Researcher: What is the target, and where does the binder sit?

Modeller: It is a phage tail assembly chaperone from Roseovarius, possibly a single domain of it. The site is mostly helical, with a strand region to one side. Every structure and outcome here comes from a computer prediction, not from a binding experiment.

Researcher: The target sequence is: MTSFRFNPRPTTWVTVRLNVPAEDGPQVQTFRAKFLILPQEERNRLGTLDGKAGLEQVWLDWQEIADVDGKPIPYSDALRAELLEFDYVLLGVADAYARAMMGIEAKN

The starting antibody Fv, numbered sequentially along each chain, is: VH: EVKLVESGGGLVKPGGSLKLSCAASGFTSPFSYMSWVRQSPEKRLEWVAEVLVLFGLKYYPDTVTGRFTISRDNAKNILYLEMSSLRSEDTAMYYCTRGGLGDDSFQIPMYWGQGTLVTVSA VL: DILLTQSPASLSASVGETVTITCRASENIGNNLAWYQQKQGKSPQLLVYNSHRHREGVPSRFSGSGSDTQFSLKINTLQPEDFGTYYCQHYYLSGFTFGGGTKLEIK

The predicted pose of the binder on its target:
């Protein structure tokens, strides 16, 4: 048993599922995203931002994103911004964050 | 329990505007999807707007893009649909919906209101 | 866009019969298909999602199956309350698509 240790900026890793458009129908592809867990009042503030701006405040890192040749692409703020211009990425990341926060909220 | 109540429907002339409301109660999470789905007189169902509430991410089919706007008042728990440049083919029963809370039901319209009728006629 | 084609468009059956309604997707959609029941004058009600999973409270006589492009809803031993219209529905990326419906009438 470990004593409670307060982290004012807790984070979590979750799987993001993307519905990637493909010729034979949608293809599910996944990666791992590191998200910032915000206090309730800060989460309410996210609802006043547009989706890209809100996600850029809470999407901190990733793993398992690769280019077309399968080469891993490391996290960068610039590439995060580029990825979020694609609607299927924006929706997939936002969906993953919402699910993660509901898991934390559902304990109530 | 989740309860959705639509209002604001009515008769409008082609080219007119109308604003629908959906009052949500029993809904305490800001993380759900909400949407508007319409049913034509021929009973065809069509999604016309969707929002992921937390981020205000809004999506529309081409049939209504530029004419319809979904929005939400988080403090009052009210979802809106602003409709402009209305056409006769927009005549339908308009339903407000909310997604489920389970991992595999999250995006699927699970809760539906009773609907509000919009009639576009000269 | 993904097109959902339901068949038959209408169906007459007697209480106690078993019926099957089909839904075909224009593209592979995995198991991302739901079934709704709509009774006269009411809003649609979710019965089945992910092709085969029941919403809580749905009777076991309803059975969803299929994957990829071919899906069906089987209703065993029809009851009087089962008559109405059935819609399949797919969620994809943003928004969702409904089939044209199958009207189930009492014979």
């Amino acid at each position: 048993m470990t004593s409670f240790r307060f982290n004012p900026r807790p984070t979590t890793w979750v799987t993001v599922r993307l519905n990637v458009p493909a010729e034979d129908g949608p293809q599910v592809q996944t990666f791992r995203a590191k998200f910032l867990i915000l206090p309730q009042e800060e989460r309410n503030r996210l609802g006043t931002l547009d989706g890209k701006a809100g996600l850029e405040q809470v999407w901190l890192d990733w793993q398992e994103i690769a280019d077309v040749d399968g080469k891993p692409i490391p996290y960068s703020d610039a590439l995060r911004a580029e990825l979020l211009e694609f609607d299927y990425v924006l929706l997939g990341v936002a969906d993953a964050y919402a699910r993660a926060m509901m898991g934390i909220e559902a304990k109530n | 329990e989740v309860k959705l109540v639509e209002s604001g429907g009515g008769l409008v002339k082609p080219g007119g505007s109308l604003k629908l409301s959906c009052a949500a109660s029993g809904f305490t999470s800001p993380f759900s999807y909400m949407s508007w789905v319409r049913q034509s007189p021929e009973k065809r169902l069509e999604w016309v707007a969707e929002v992921l509430v937390l981020f205000g991410l809004k999506y529309y089919p081409d049939t209504v893009t530029g004419r319809f706007t979904i929005s939400r008042d988080n403090a009052k728990n009210i979802l809106y649909l602003e409709m402009s440049s209305l056409r006769s083919e927009d005549t339908a029963m308009y339903y407000c919906t909310r997604g489920g809370l389970g991992d595999d039901s999250f995006q699927i319209p699970m809760y539906w209101g009773q609907g509000t009728l919009v009639t576009v006629s000269a | 866009d993904i097109l959902l084609t339901q068949s038959p468009a209408s169906l007459s059956a007697s209480v106690g019969e078993t019926v099957t309604i089909t839904c075909r997707a224009s593209e592979n959609i995995g198991n991302n298909l739901a079934w709704y029941q709509q009774k006269q004058g009411k809003s649609p009600q979710l019965l089945v999602y992910n092709s085969h999973r029941h919403r809580e409270g749905v009777p076991s006589r309803f059975s969803g199956s299929g994957s990829d492009t071919q899906f069906s809803l089987k209703i065993n031993t029809l009851q009087p309350e089962d008559f109405g219209t059935y819609y399949c529905q797919h969620y994809y990326l943003s928004g969702f698509t409904f089939g044209g419906g199958t009207k189930l009438e009492i014979k």

Light-chain Y92, in CDR-L3, rests against target P26. What does Y92D do?

Modeller: Predicted binding is unchanged, so the parent sequence stays. The aspartate only grazes target N19, which suggests the ring's contact with P26 contributes little.

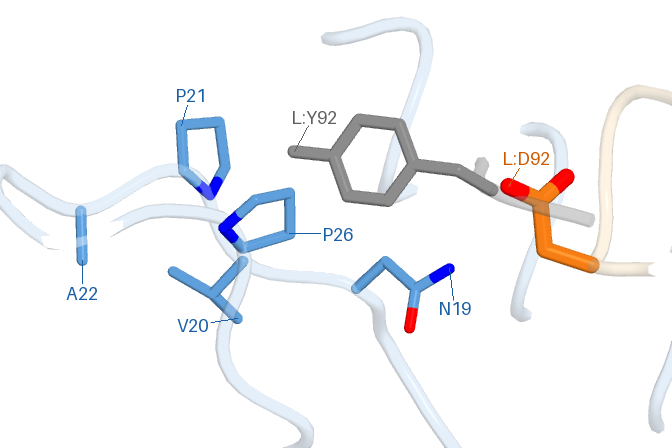
Light-chain Y92D near target N19 and P26, with the old side chain gray, the new one orange and target residues blue. Each close-up shows one of several predicted models, with close polar atoms joined by dashes; the discussion ignores those that don't recur across predictions.

Researcher: Heavy-chain D103, in CDR-H3, makes a salt bridge and a backbone hydrogen bond to target R99. What about D103E?

Modeller: This also leaves predicted binding unchanged and is not kept. Glutamate retains the backbone bond and lies against target R99 and G103. The salt bridge goes, so it appears dispensable.

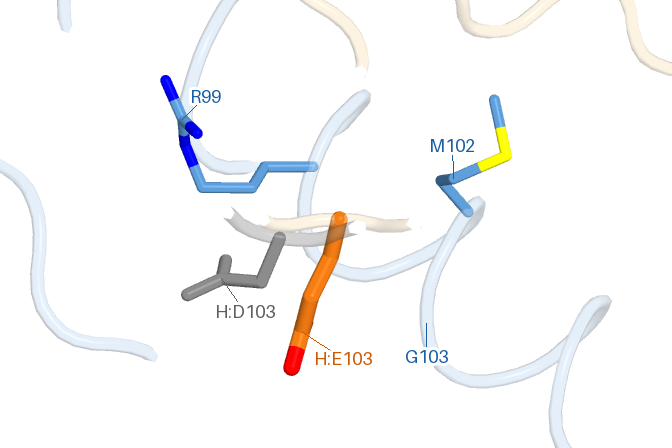
Heavy-chain D103E near target R99 and G103, with the old binder laid onto the new pose.

Researcher: Heavy-chain Y33, in CDR-H1, touches and hydrogen-bonds to target D95. How does Y33G fare?

Modeller: It is a far poorer predicted binder, with no reliable placement on the target. Glycine removes both ring and hydroxyl, so either loss could be responsible.

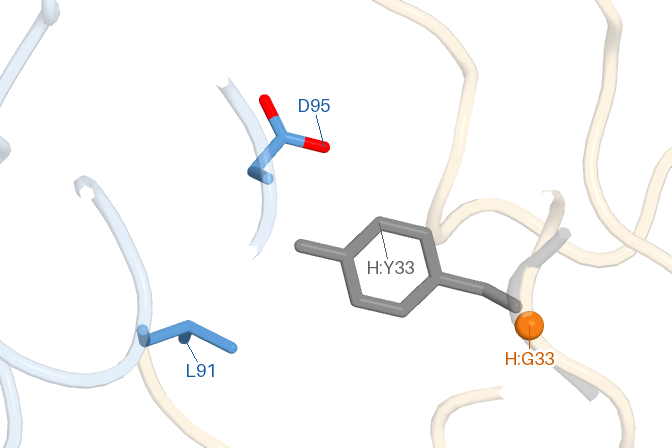
Heavy-chain Y33G beside target L91 and D95.

Researcher: Light-chain L93, in CDR-L3, contacts target N19. And L93M?

Modeller: Predicted binding is about the same, and the parent sequence stands. Methionine contacts target L91 instead, so another flexible, nonpolar side chain seems acceptable.

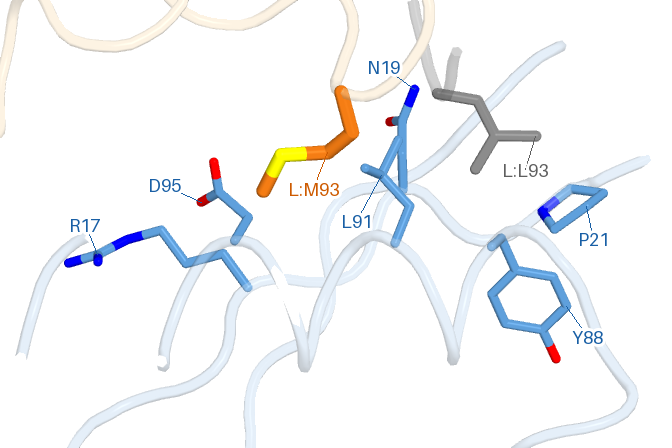
Light-chain L93M near target N19 and L91.

Researcher: Heavy-chain F106, in CDR-H3, lies across target A98, R99 and M102. What happens with F106T?

Modeller: Predicted binding is improved, and this design becomes the parent sequence. Threonine keeps only the M102 contact. Elsewhere, heavy-chain F31 reaches target Y97, while heavy-chain F55 trades Y97 for target L46. A smaller residue may let the loops settle differently, though the contacts do not clearly explain the gain.

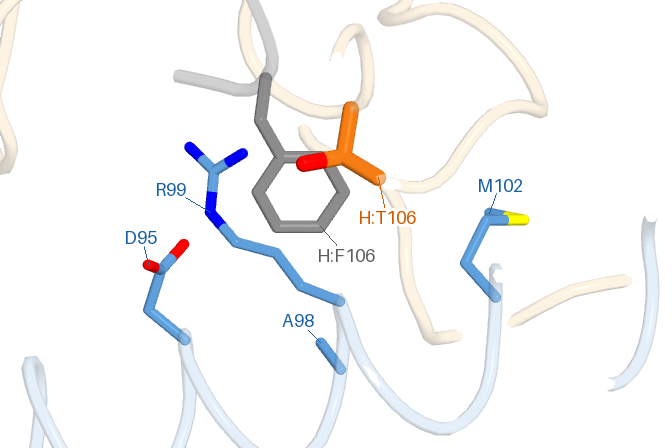
Heavy-chain F106T beside target A98, R99 and M102.

Researcher: Heavy-chain L54, in CDR-H2, now just brushes target G47, A94, Y97 and A98. What does L54D give?

Modeller: A poorer predicted binder. The aspartate's backbone hydrogen-bonds to that of target G47, but the antibody shifts and heavy-chain F31 loses target M102 and E105. A charge is probably unwelcome beside this largely nonpolar patch.

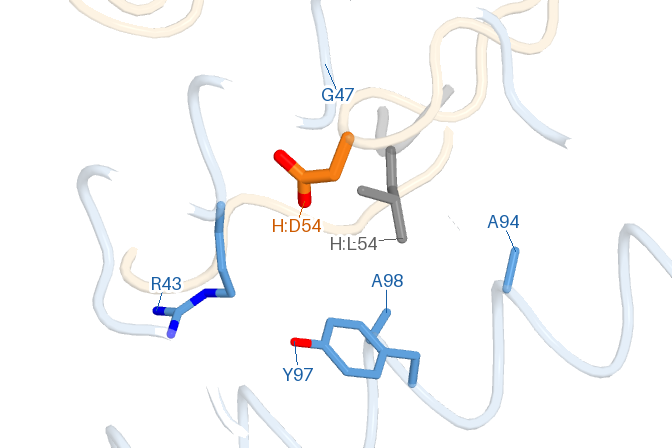
Heavy-chain L54D near target G47, A94, Y97 and A98.

Researcher: Heavy-chain Y33 still hydrogen-bonds to target D95. What about Y33K?

Modeller: Predicted binding is sharply reduced, and the complex becomes uncertain. Lysine could in principle pair with aspartate, but a flexible charged chain apparently cannot replace a rigid ring holding a hydroxyl in place.

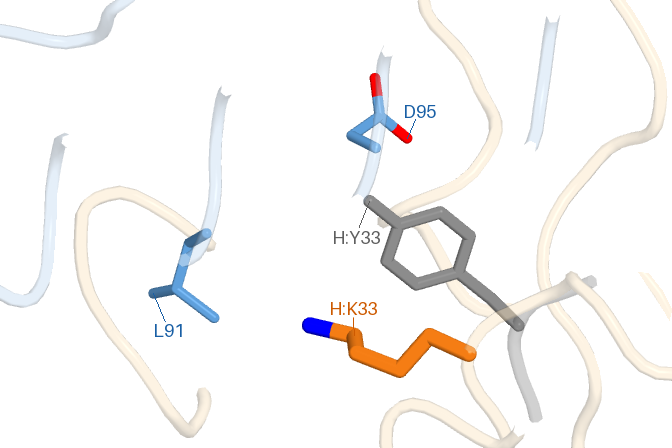
Heavy-chain Y33K beside target L91 and D95.

Researcher: Heavy-chain S32, in CDR-H1, has only marginal contact with target M102. Does S32E matter?

Modeller: Predicted binding is unchanged, so it is not carried forward. Glutamate is just as marginal there, and probably has room to point away.

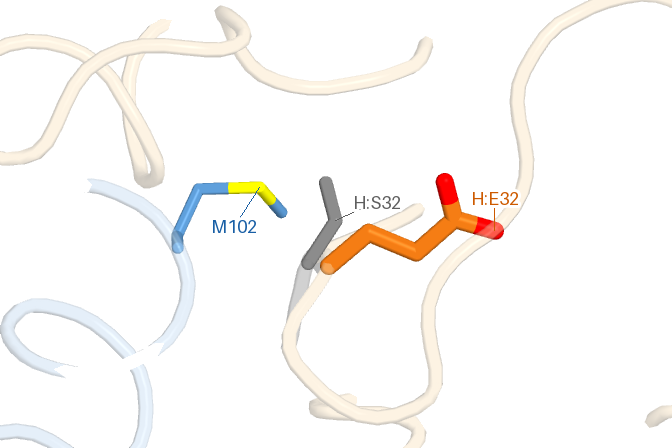
Heavy-chain S32E near target M102.

Researcher: In this parent sequence, light-chain Y92 leans on target V28. How does Y92H compare?

Modeller: There is no real change in predicted binding, and tyrosine stays. Histidine merely skims target N19. As with aspartate, the position looks peripheral.

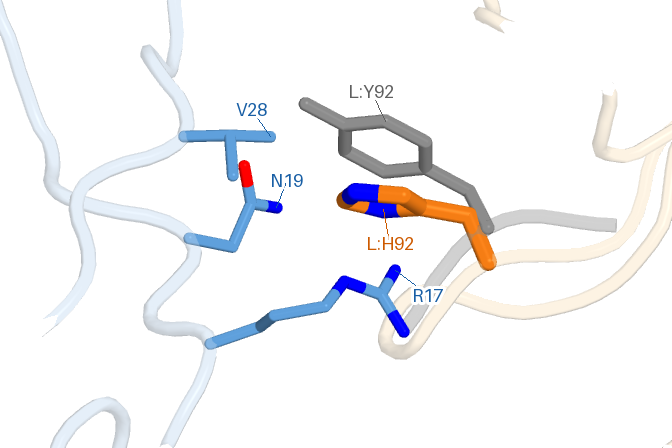
Light-chain Y92H near target N19 and V28.

Researcher: Light-chain L93 now sits against target R17 and N19. What does L93D do?

Modeller: The design is a much poorer predicted binder and has no dependable docking. Despite the nearby arginine, aspartate seems a bad fit. Since methionine is tolerated, the likely problem is losing nonpolar bulk or bringing a negative charge near target D95.

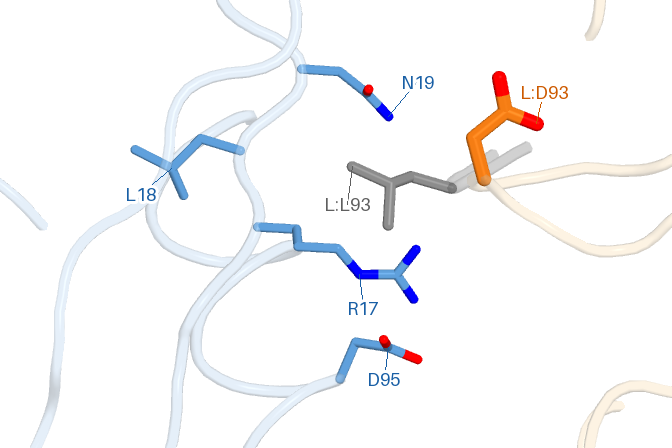
Light-chain L93D near target R17, N19 and D95.

Researcher: Heavy-chain F55, in CDR-H2, nestles among target L46, G51, G54, L55 and A94. And F55L?

Modeller: Predicted binding is greatly reduced, with no trustworthy arrangement of the complex. Glycines leave an open surface that a broad, flat ring can cover. Leucine is nonpolar too, but probably too small and the wrong shape.

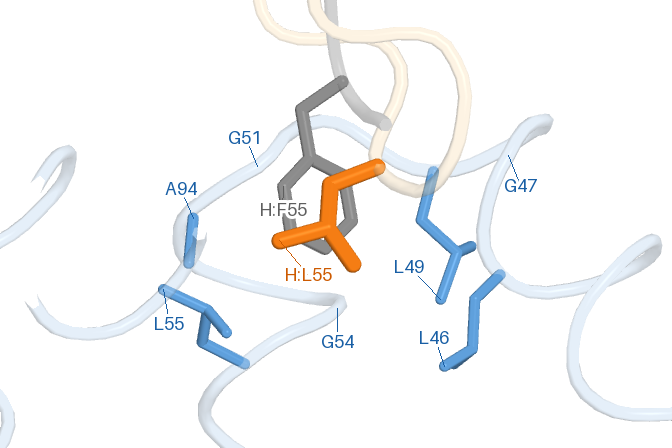
Heavy-chain F55L among target L46, G51, G54, L55 and A94.

Researcher: With phenylalanine in that same hollow, what about heavy-chain F55N?

Modeller: It too is a far poorer predicted binder, with its position unresolved. Asparagine is both smaller and polar, so it presumably covers the hollow badly.

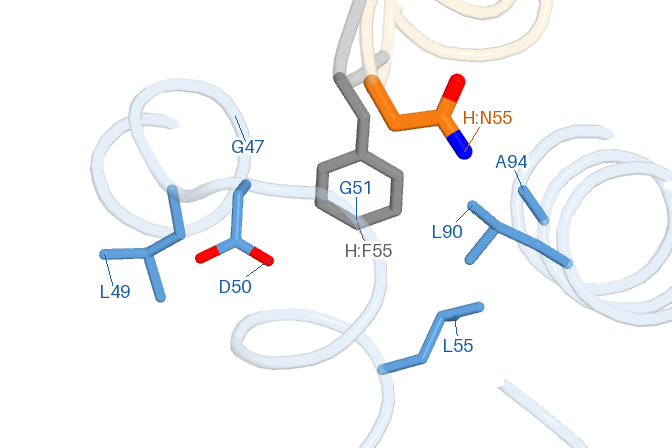
Heavy-chain F55N near target G51, L55 and A94, with the variant laid onto the earlier design's pose.

Researcher: Heavy-chain D103 keeps its backbone bond to target R99 and touches target G103. What follows from D103L?

Modeller: Predicted binding is heavily reduced, and no convincing complex emerges. Glutamate is tolerated without a salt bridge, so an acidic or polar group may matter for the loop's shape or its exposure to water.

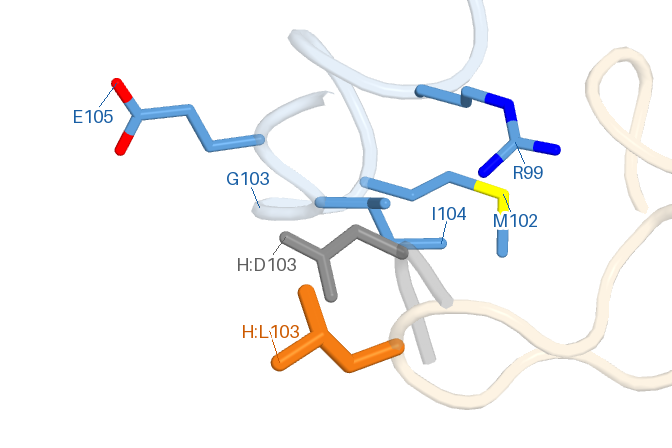
Heavy-chain D103L near target R99, M102 and G103.

Researcher: Heavy-chain F31, in CDR-H1, spans target R43, Y97, A98, M101, M102 and E105. How does F31Y do?

Modeller: It is a better predicted binder and becomes the parent sequence. Tyrosine keeps A98, M101, M102 and E105, while heavy-chain L54 picks up target Y97 and light-chain L93 gains target L91. The hydroxyl may suit the patch's charged rim, although it makes no hydrogen bond in this design.

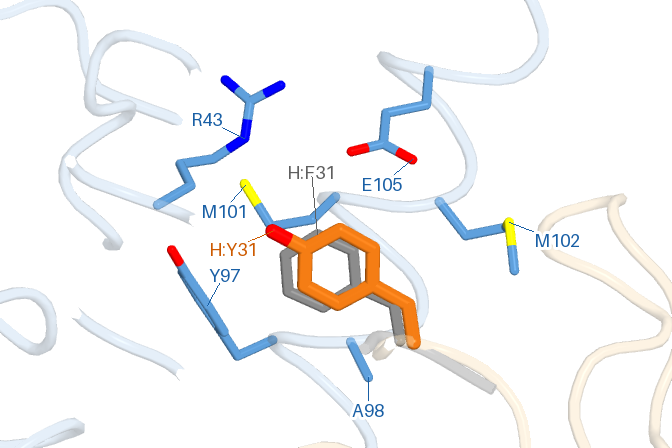
Heavy-chain F31Y among target R43, A98, M101, M102 and E105.

Researcher: Heavy-chain G102, in CDR-H3, is scarcely in contact with target M102. What about G102N?

Modeller: Predicted binding is reduced. Asparagine's contact is equally faint, so the contacts offer no explanation. The loop may need glycine's backbone freedom.

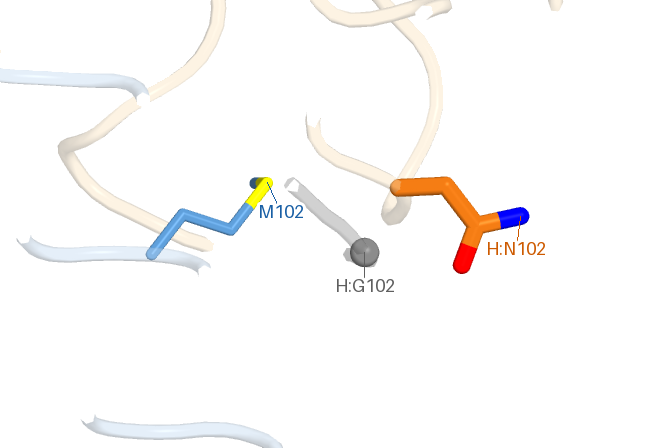
Heavy-chain G102N near target M102.

Researcher: Heavy-chain Y31 covers target A98, M101, M102 and E105. What happens with Y31V?

Modeller: That gives a much poorer predicted binder, which cannot be placed with confidence. Valine is probably too short to span the surface that either aromatic ring covers.

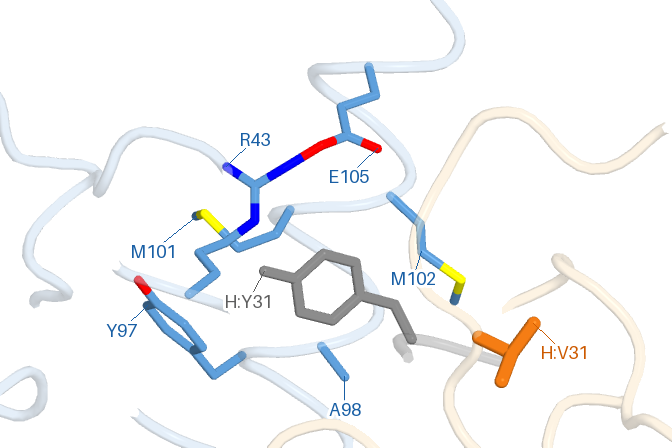
Heavy-chain Y31V near target A98, M101, M102 and E105.

Researcher: Heavy-chain Y33 retains its hydrogen bond to target D95. And Y33F?

Modeller: Predicted binding is greatly reduced. Phenylalanine contacts target L91, the antibody moves, and heavy-chain D103 and T106 lose their contacts with target G103 and M102. Only the hydroxyl is removed, so its bond to D95 likely anchors the interface.

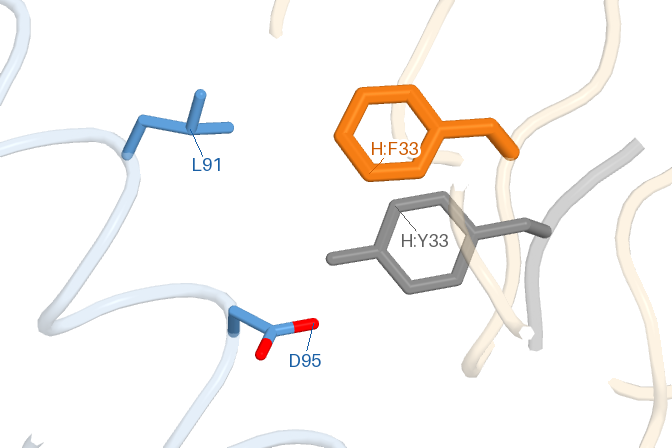
Heavy-chain Y33F beside target L91 and D95.

Researcher: Heavy-chain F55 currently touches target L46, D50, G51, G54, L55 and A94. What does F55W do?

Modeller: Predicted binding is improved, and the mutation joins the parent sequence. Tryptophan keeps all those contacts, adds target G47 and Y97, and hydrogen-bonds to the backbone of target L46. The larger ring probably fills the hollow better, with its NH supplying a donor that phenylalanine lacks.

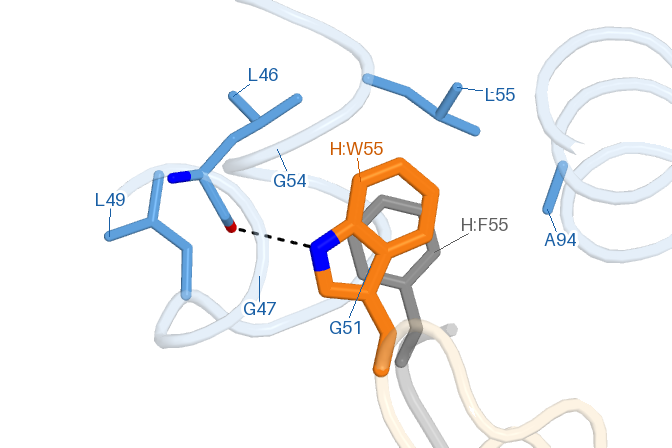
Heavy-chain F55W among target L46, G47, G51, G54, L55 and A94.

Researcher: Which design is best overall?

Modeller: The one combining heavy-chain F106T, F31Y and F55W. It is a far better predicted binder than the start, with a confidently modelled interface in which heavy-chain Y31 also hydrogen-bonds to target R43.

Its sequence is: VH: EVKLVESGGGLVKPGGSLKLSCAASGFTSPYSYMSWVRQSPEKRLEWVAEVLVLWGLKYYPDTVTGRFTISRDNAKNILYLEMSSLRSEDTAMYYCTRGGLGDDSTQIPMYWGQGTLVTVSA VL: DILLTQSPASLSASVGETVTITCRASENIGNNLAWYQQKQGKSPQLLVYNSHRHREGVPSRFSGSGSDTQFSLKINTLQPEDFGTYYCQHYYLSGFTFGGGTKLEIK

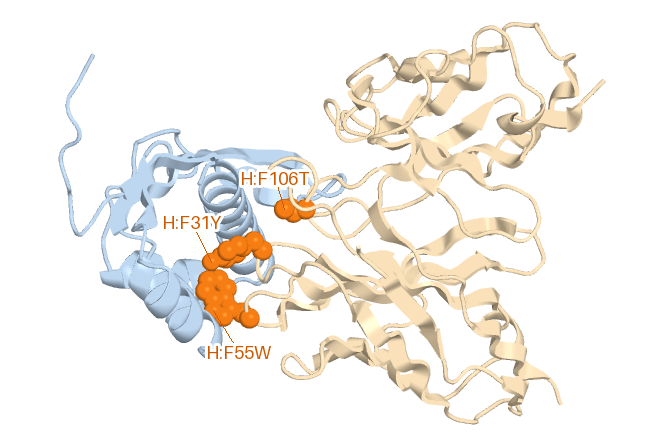
The whole final complex, with the target pale blue, the binder pale orange and side chains that differ from the start as orange spheres.

Researcher: So what does this target want from a binder?

Modeller: The predictions favor three heavy-chain aromatics: tryptophan at 55 in the glycine-lined hollow, tyrosine at 33 to bond with target D95, and tyrosine at 31 across target A98, M101 and M102. Around them, they favor heavy-chain threonine over phenylalanine at 106, glycine at 102, an acidic residue at 103 and leucine at 54, plus leucine or methionine at light-chain 93. Heavy-chain 32 and light-chain 92 tolerate the changes tried. The predictions argue against replacing those three rings with smaller side chains, removing the hydroxyl at heavy-chain 33, putting leucine at heavy-chain 103, or placing aspartate at heavy-chain 54 or light-chain 93.